Q: What surface of the target does this binder cover?

A: The target is a DUF2917 domain-containing protein from Actinomycetes, possibly a single domain of it. The 68-residue helical minibinder lies across a tryptophan-bearing loop and a helix that runs from arginines into an alanine-rich stretch. All structures and binding outcomes here are computed, and none is measured.

Q: Here is the target sequence: MTAQLVQKRQGSFVFGAAALRTGWTWRRAQIRVGERIWAVEPTGRHRIGVTAHAGNSPAVRLHPQQSHVPGPGGPVSWRCWHRGAELTRDDGRIRLEISAFARGPVRVDVTGDWPDLDLVVLTAVFALMTRRRHRTLIIAAIAAATR

And here is the starting binder, our first template: MNARTPQELNDYLDDNVGNFSPGFARVILDFDRRQGERLARLRESGDPADAREADRIFRAFVRELEAQ

The two are predicted to dock like this:
Amino acid sequence: MTAQLVQKRQGSFVFGAAALRTGWTWRRAQIRVGERIWAVEPTGRHRIGVTAHAGNSPAVRLHPQQSHVPGPGGPVSWRCWHRGAELTRDDGRIRLEISAFARGPVRVDVTGDWPDLDLVVLTAVFALMTRRRHRTLIIAAIAAATR
Amino acid sequence: MNARTPQELNDYLDDNVGNFSPGFARVILDFDRRQGERLARLRESGDPADAREADRIFRAFVRELEAQ
């Protein structure tokens, strides 16, 4: 039961000592935690999922049908909507909510114990922002077509 | 619009999605199609020359948007 914030600093999302380096396209990104760098990219058909991995071994996978996070936890469910996202398991929850204005911080509500919490949270931020960017591109396509 | 970073641009676009003119929208779509993958690779690279090129590409995109 701890409310925390993902802050926006100089083109990055910052959570604790970790940072997600952002780009316009959200096609892929990097999360830095100390000396470690994790590659983050969309996966699956229509970019429905996201992974964070070091080398060939994924540490986080967020997918509507099957999700995985670090630690010995049980099944994890993942869902994402326009203004937020949520990870849930039997003994814990991570919930993200975007403030009323896009430029504000992302609010994070955590219950339970999540190993590598900062990596998990920033992977979820990438997934959420990828969804929002995709929506923007769809709306732009409609605007360009309708005149 | 006074976006100096990709995240500032993203925030502006998210707050203004209902107000895109056709020209503004076409610049967004053209940039994503033509430069999206390359920009992602340059920002991922870690090489300072690639970072400078990524910045140049981003600044040109913003200038084109502002001209709309």

Will the target be bound less tightly after P6F/E44R?

A: Yes, far less tightly, by prediction. In the template, binder P6 rests on target G23 and W24, while binder E44 forms a salt bridge with target R28. The variant has no reliable pose. A bulky ring could crowd the loop, and arginine could repel R28, but the two effects cannot be separated.

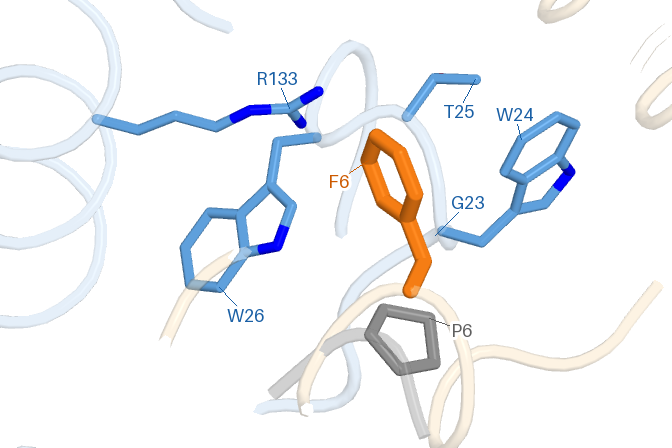
P6F near target G23, W24 and W26, with the old side chain gray, the new one orange and target residues blue. Here and below, any dashes link polar atoms that lie close in one sampled model; a bond that most other predictions lack is treated as absent in the text.

Q: Claim: D32I/F61V is a better binder than the template. Agree or disagree?

A: Disagree; predicted binding is much worse. Binder D32, on helix 2, pairs with target R27, and binder F61, on helix 3, lies against target W24. The variant cannot be placed with confidence. Losing the charge, the large ring or both may be responsible.

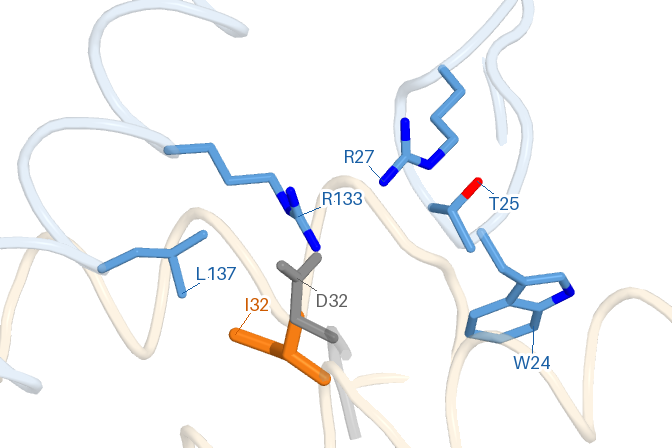
D32I beside target W24, R27, R133 and L137.

Q: If we make A25R/E44D, do we lose affinity?

A: Yes, computed affinity falls steeply. Binder A25 nestles among target A140, A143 and A144, where arginine probably has little room. Aspartate keeps the charge at binder position 44 but has less reach toward target R28. With two mutations and no dependable pose, both explanations are inferences.

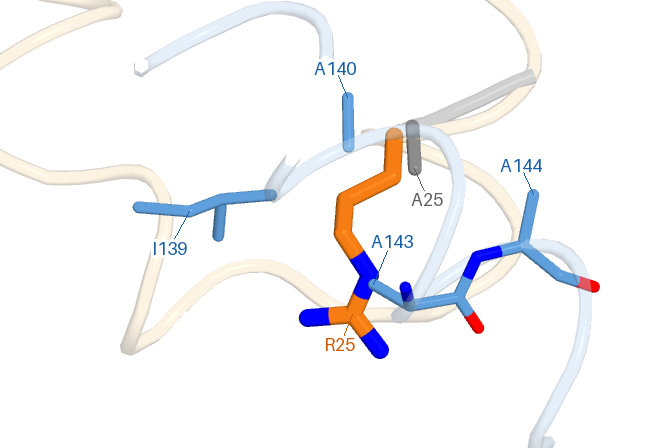
A25R, laid onto the template's pose, with target A140, A143 and A144.

Q: I need a binder at least as good as the template. Does G36T/F61L clear that bar?

A: No, it is predicted to fall far short. Binder G36 only grazes target T25 and R27, and threonine adds a branched side chain there. F61L removes an aromatic partner of target W24. Either could hurt, and the variant's placement is too uncertain to say which.

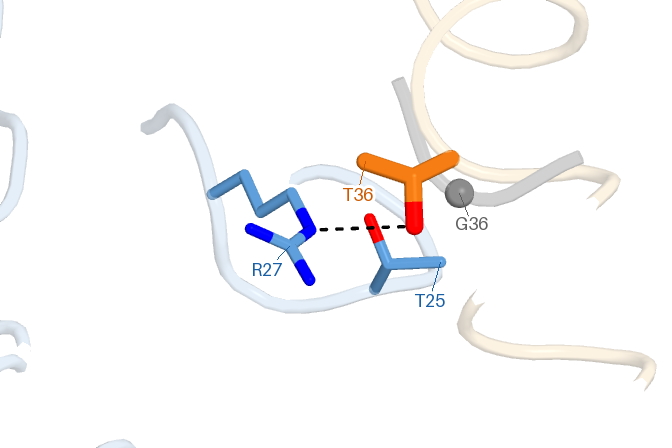
G36T next to target T25 and R27.

Q: Will D14Y loosen the hold on the target?

A: Yes, the modelled hold is far weaker. Binder D14, on helix 1, makes a salt bridge with target R132 and a hydrogen bond with target T136. Tyrosine removes the charge and adds a large ring that may not fit, though there is no trustworthy pose to confirm crowding.

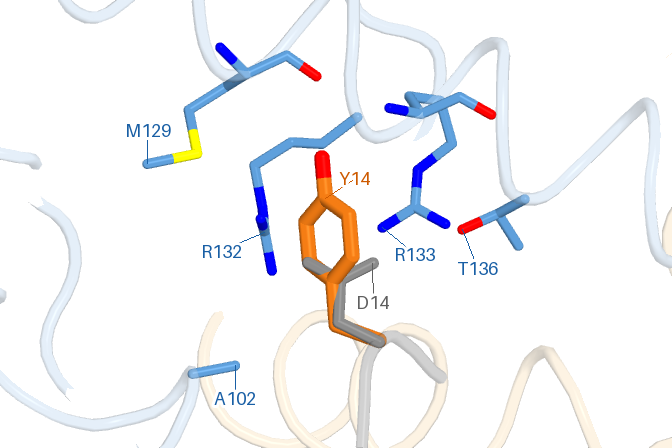
D14Y, overlaid on the template's pose, near target R132, R133 and T136.

Q: Suppose I claim that I28L beats the template. Do you agree?

A: I agree, it is predicted to bind better, and it becomes the template. Both side chains touch target W24. Elsewhere, binder L13, L29 and F58 gain contacts with target R133, L137 and W24 respectively, while binder D14 and E44 each lose a hydrogen bond. Leucine's shape may let the surrounding hydrophobic residues settle more closely.

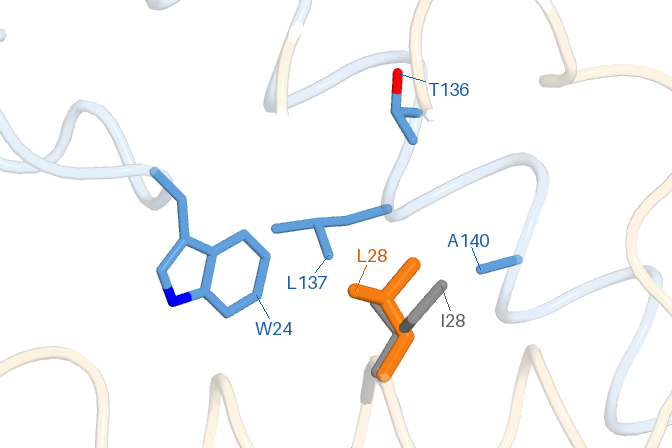
I28L among target W24, L137 and A140.

Q: Does making D14A/A40D cost affinity?

A: No, predicted affinity rises greatly, and both mutations join the template. Binder D14, by now paired with target R133, gives way to an alanine resting on target R132. Binder A40 touches target R28, whereas D40 lies along target G23, W24 and T25, hydrogen bonding to the backbone of W24 and T25 and to the T25 side chain.

A carboxylate suits backbone NH groups and hydroxyls, although this round isolates neither mutation. Since alanine is accommodated at position 14, tyrosine's trouble is more plausibly bulk than lost charge.

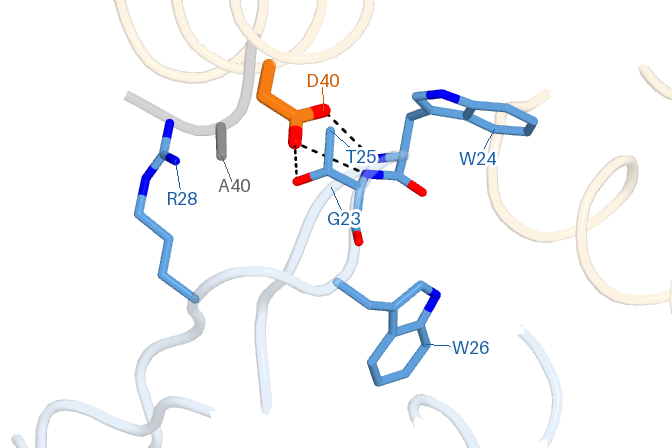
A40D alongside target G23, W24, T25 and R28.

Q: Does F20V at least meet the standard of this template?

A: Yes, it roughly matches it in the prediction, and the template stays. Binder F20, in a loop, covers target T136 and A140, while valine merely brushes target A143. Binder L13 and V17 pick up T136 and A140, which may compensate, although binder N10 loses its hydrogen bond to target R133.

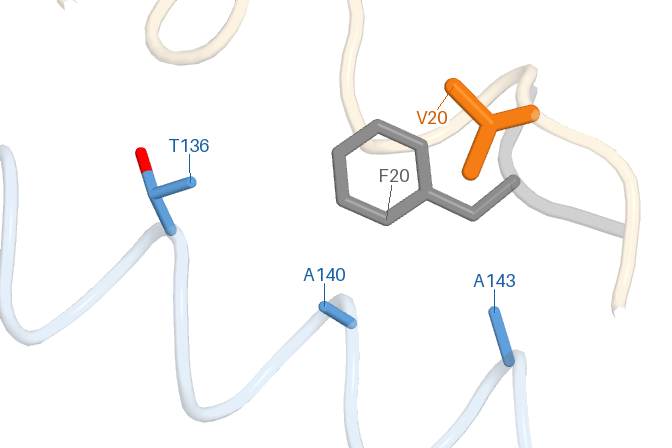
F20V with target T136, A140 and A143.

Q: Will the target be held less tightly after F31W?

A: Yes, weaker binding is expected. Binder F31 sits against target W24, but tryptophan finds no lasting target contact, and binder D32 loses a hydrogen bond it makes to W24 in the template. The larger ring probably fits poorly around that residue.

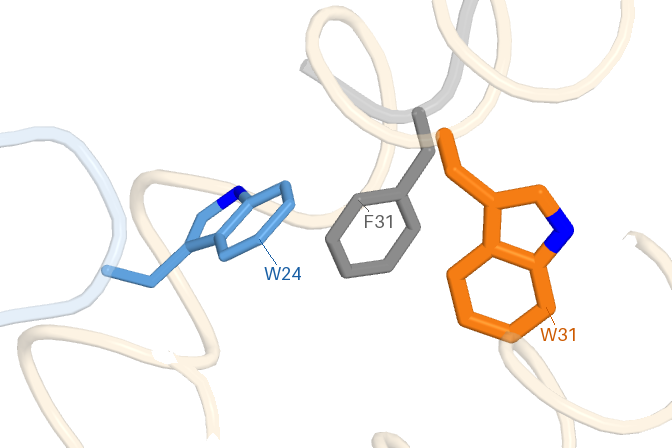
F31W near target W24.

Q: Claim: N2Y improves on the template. Agree or disagree?

A: Disagree; computed binding is about equal, so N2 stays. This binder loop residue has no persistent target contact. The tyrosine variant adds a backbone hydrogen bond to target R103, and binder Q7 gains contacts with target G11 and T22, without evident benefit.

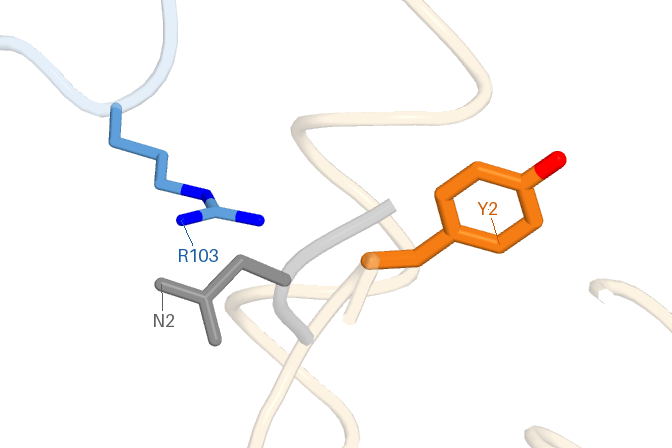
N2Y beside target R103.

Q: If we make Q7M, does affinity drop?

A: No, predicted affinity is kept, though the mutation is not carried forward. Binder Q7 hydrogen bonds to target W26 and the G23 backbone. Methionine instead leans on target K8, G11, S12 and F13, apparently trading polar bonds for packing of similar worth.

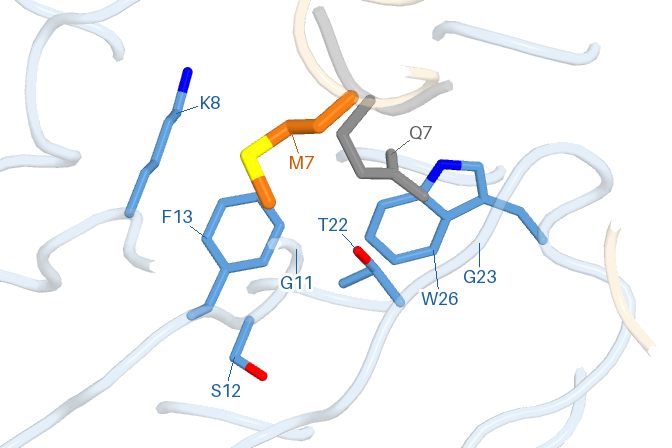
Q7M amid target K8, G11, F13, G23 and W26.

Q: I need something no worse than the template. Does L28V qualify?

A: Yes, it is modelled as about level, and L28 remains. Valine leaves target W24 and only skims target L137. Binder V17 gains target A140, while binder F20 loses target T136. The contacts do not explain why valine matches leucine when isoleucine trails it, but those comparisons use different templates.

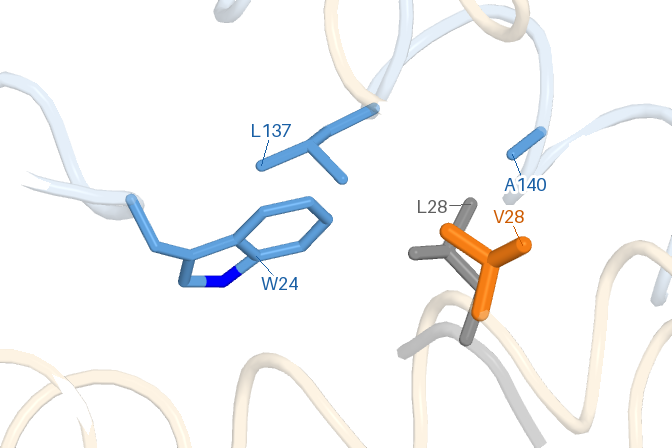
L28V with target W24, L137 and A140.

Q: Will binding be looser after F61Y?

A: Yes, it is predicted to be looser. The ring still meets target W24, but binder L28 loses its contact with W24 and binder D32 its hydrogen bond to it. The added hydroxyl may unsettle this largely hydrophobic cluster.

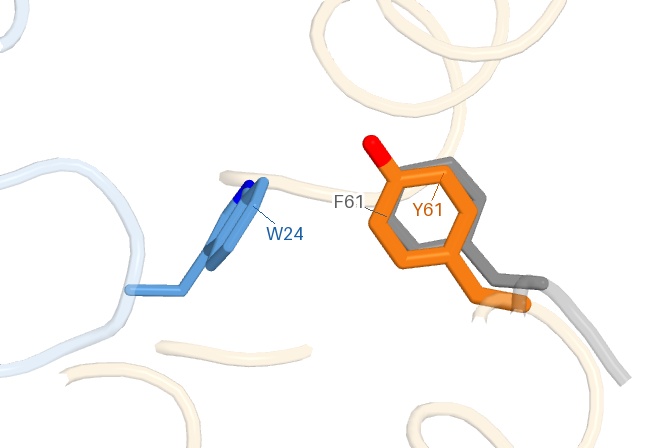
F61Y next to target W24.

Q: I propose that P22V/E44Q binds better than the template. Agreed?

A: No, the prediction is about equal, leaving the template unchanged. Binder P22 touches target T146, while valine scarcely reaches target A143 and A144. Glutamine gives up binder E44's salt bridge with target R28 and lightly brushes target T22 and G23. Neither original contact seems essential here.

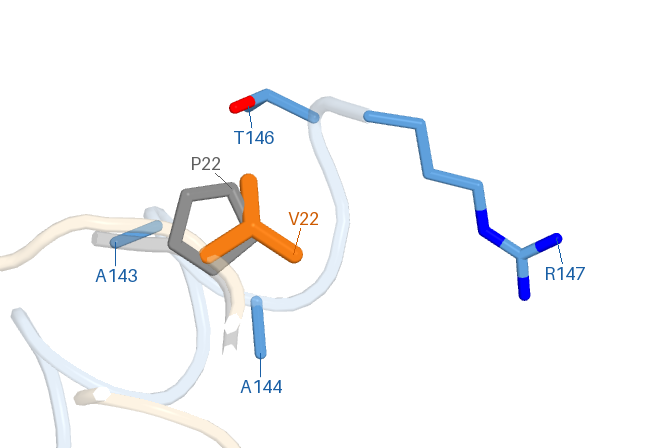
P22V near target A143, A144 and T146.

Q: Do we give up affinity with L9F?

A: Yes, computed affinity falls. Leucine and phenylalanine both contact target W24, and binder F58 even gains a contact with it, so the contacts leave the loss unexplained.

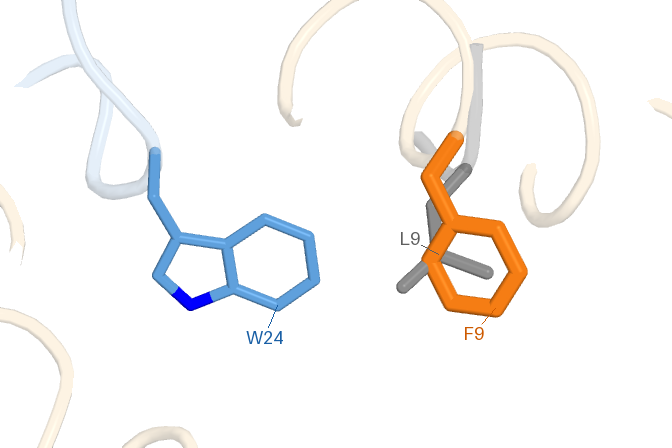
L9F beside target W24.

Q: With the template as the bar, does Q7L clear it?

A: Yes, its expected binding is about the same, so Q7 is retained. Like methionine, leucine exchanges the hydrogen bonds to target G23 and W26 for packing against target K8, G11, S12 and F13. This position seems to have two workable arrangements.

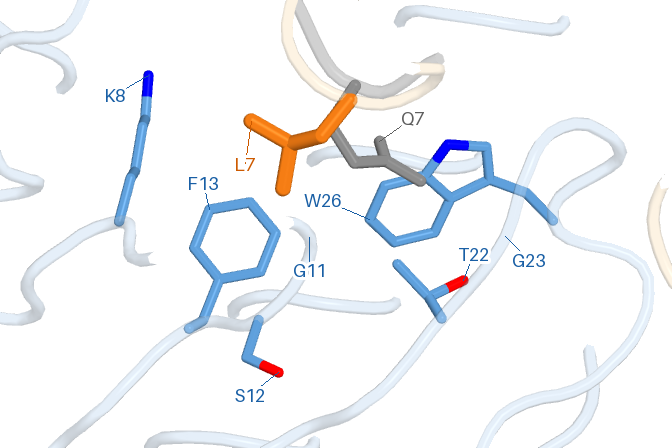
Q7L among target K8, G11, F13, G23 and W26.

Q: Will the target be bound less tightly after P22Q/A25I?

A: Yes, far less tightly in the model. Binder Q22 swaps proline's contact with target T146 for one with target R147 and a hydrogen bond to the target A143 backbone. Binder I25 keeps target A140 and A144 but loses A143, and binder F20 comes off target T136 and A140. Isoleucine may wedge the helices apart, consistent with the A25R round, but neither mutation at position 25 appears alone.

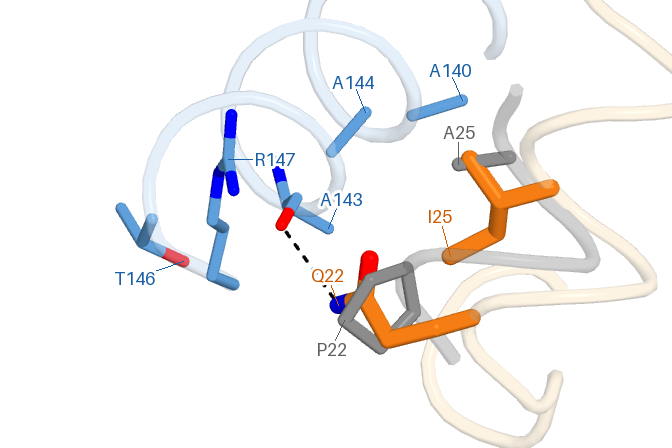
P22Q/A25I with target A140, A143, A144, T146 and R147.

Q: Which design comes out best overall?

A: The one carrying D14A/I28L/A40D, predicted to bind far better than the start, with a confidently modelled interface: MNARTPQELNDYLADNVGNFSPGFARVLLDFDRRQGERLDRLRESGDPADAREADRIFRAFVRELEAQ

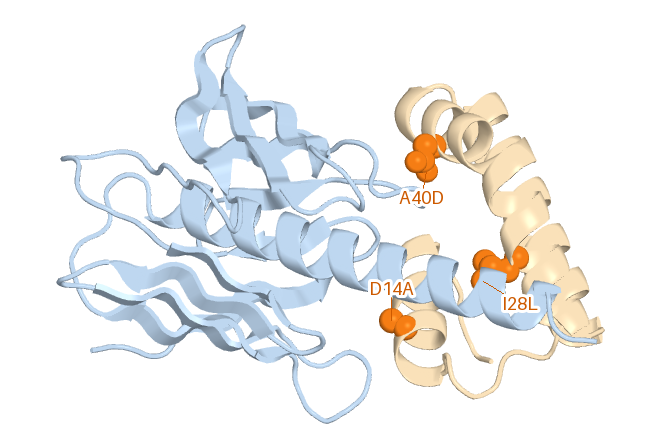
The whole complex, with the target pale blue, the binder pale orange and the D14A/I28L/A40D side chains as orange spheres.

Q: What does this target want from a binder?

A: The predictions favor a close hydrophobic fit around target W24, built from binder P6, L9, L13, L28, F31, L39 and F61. Polar groups complete it: binder D40 bonds to the loop backbone, and binder N10 and D32 each link target W24 and R133. Along the target helix, they favor small residues at binder positions 14 and 25, with nonpolar V17 and L29 nearby. The support for A14, A25 and D40 comes from paired mutations.

Binder positions 2, 7, 20, 22 and 44 accept some substitutions without predicted gain. The predictions argue against enlarging L9 or F31, adding a hydroxyl to F61 or placing tyrosine at position 14. Less certainly, they also disfavor bulk at position 25 and the loss of D32's charge or F61's ring.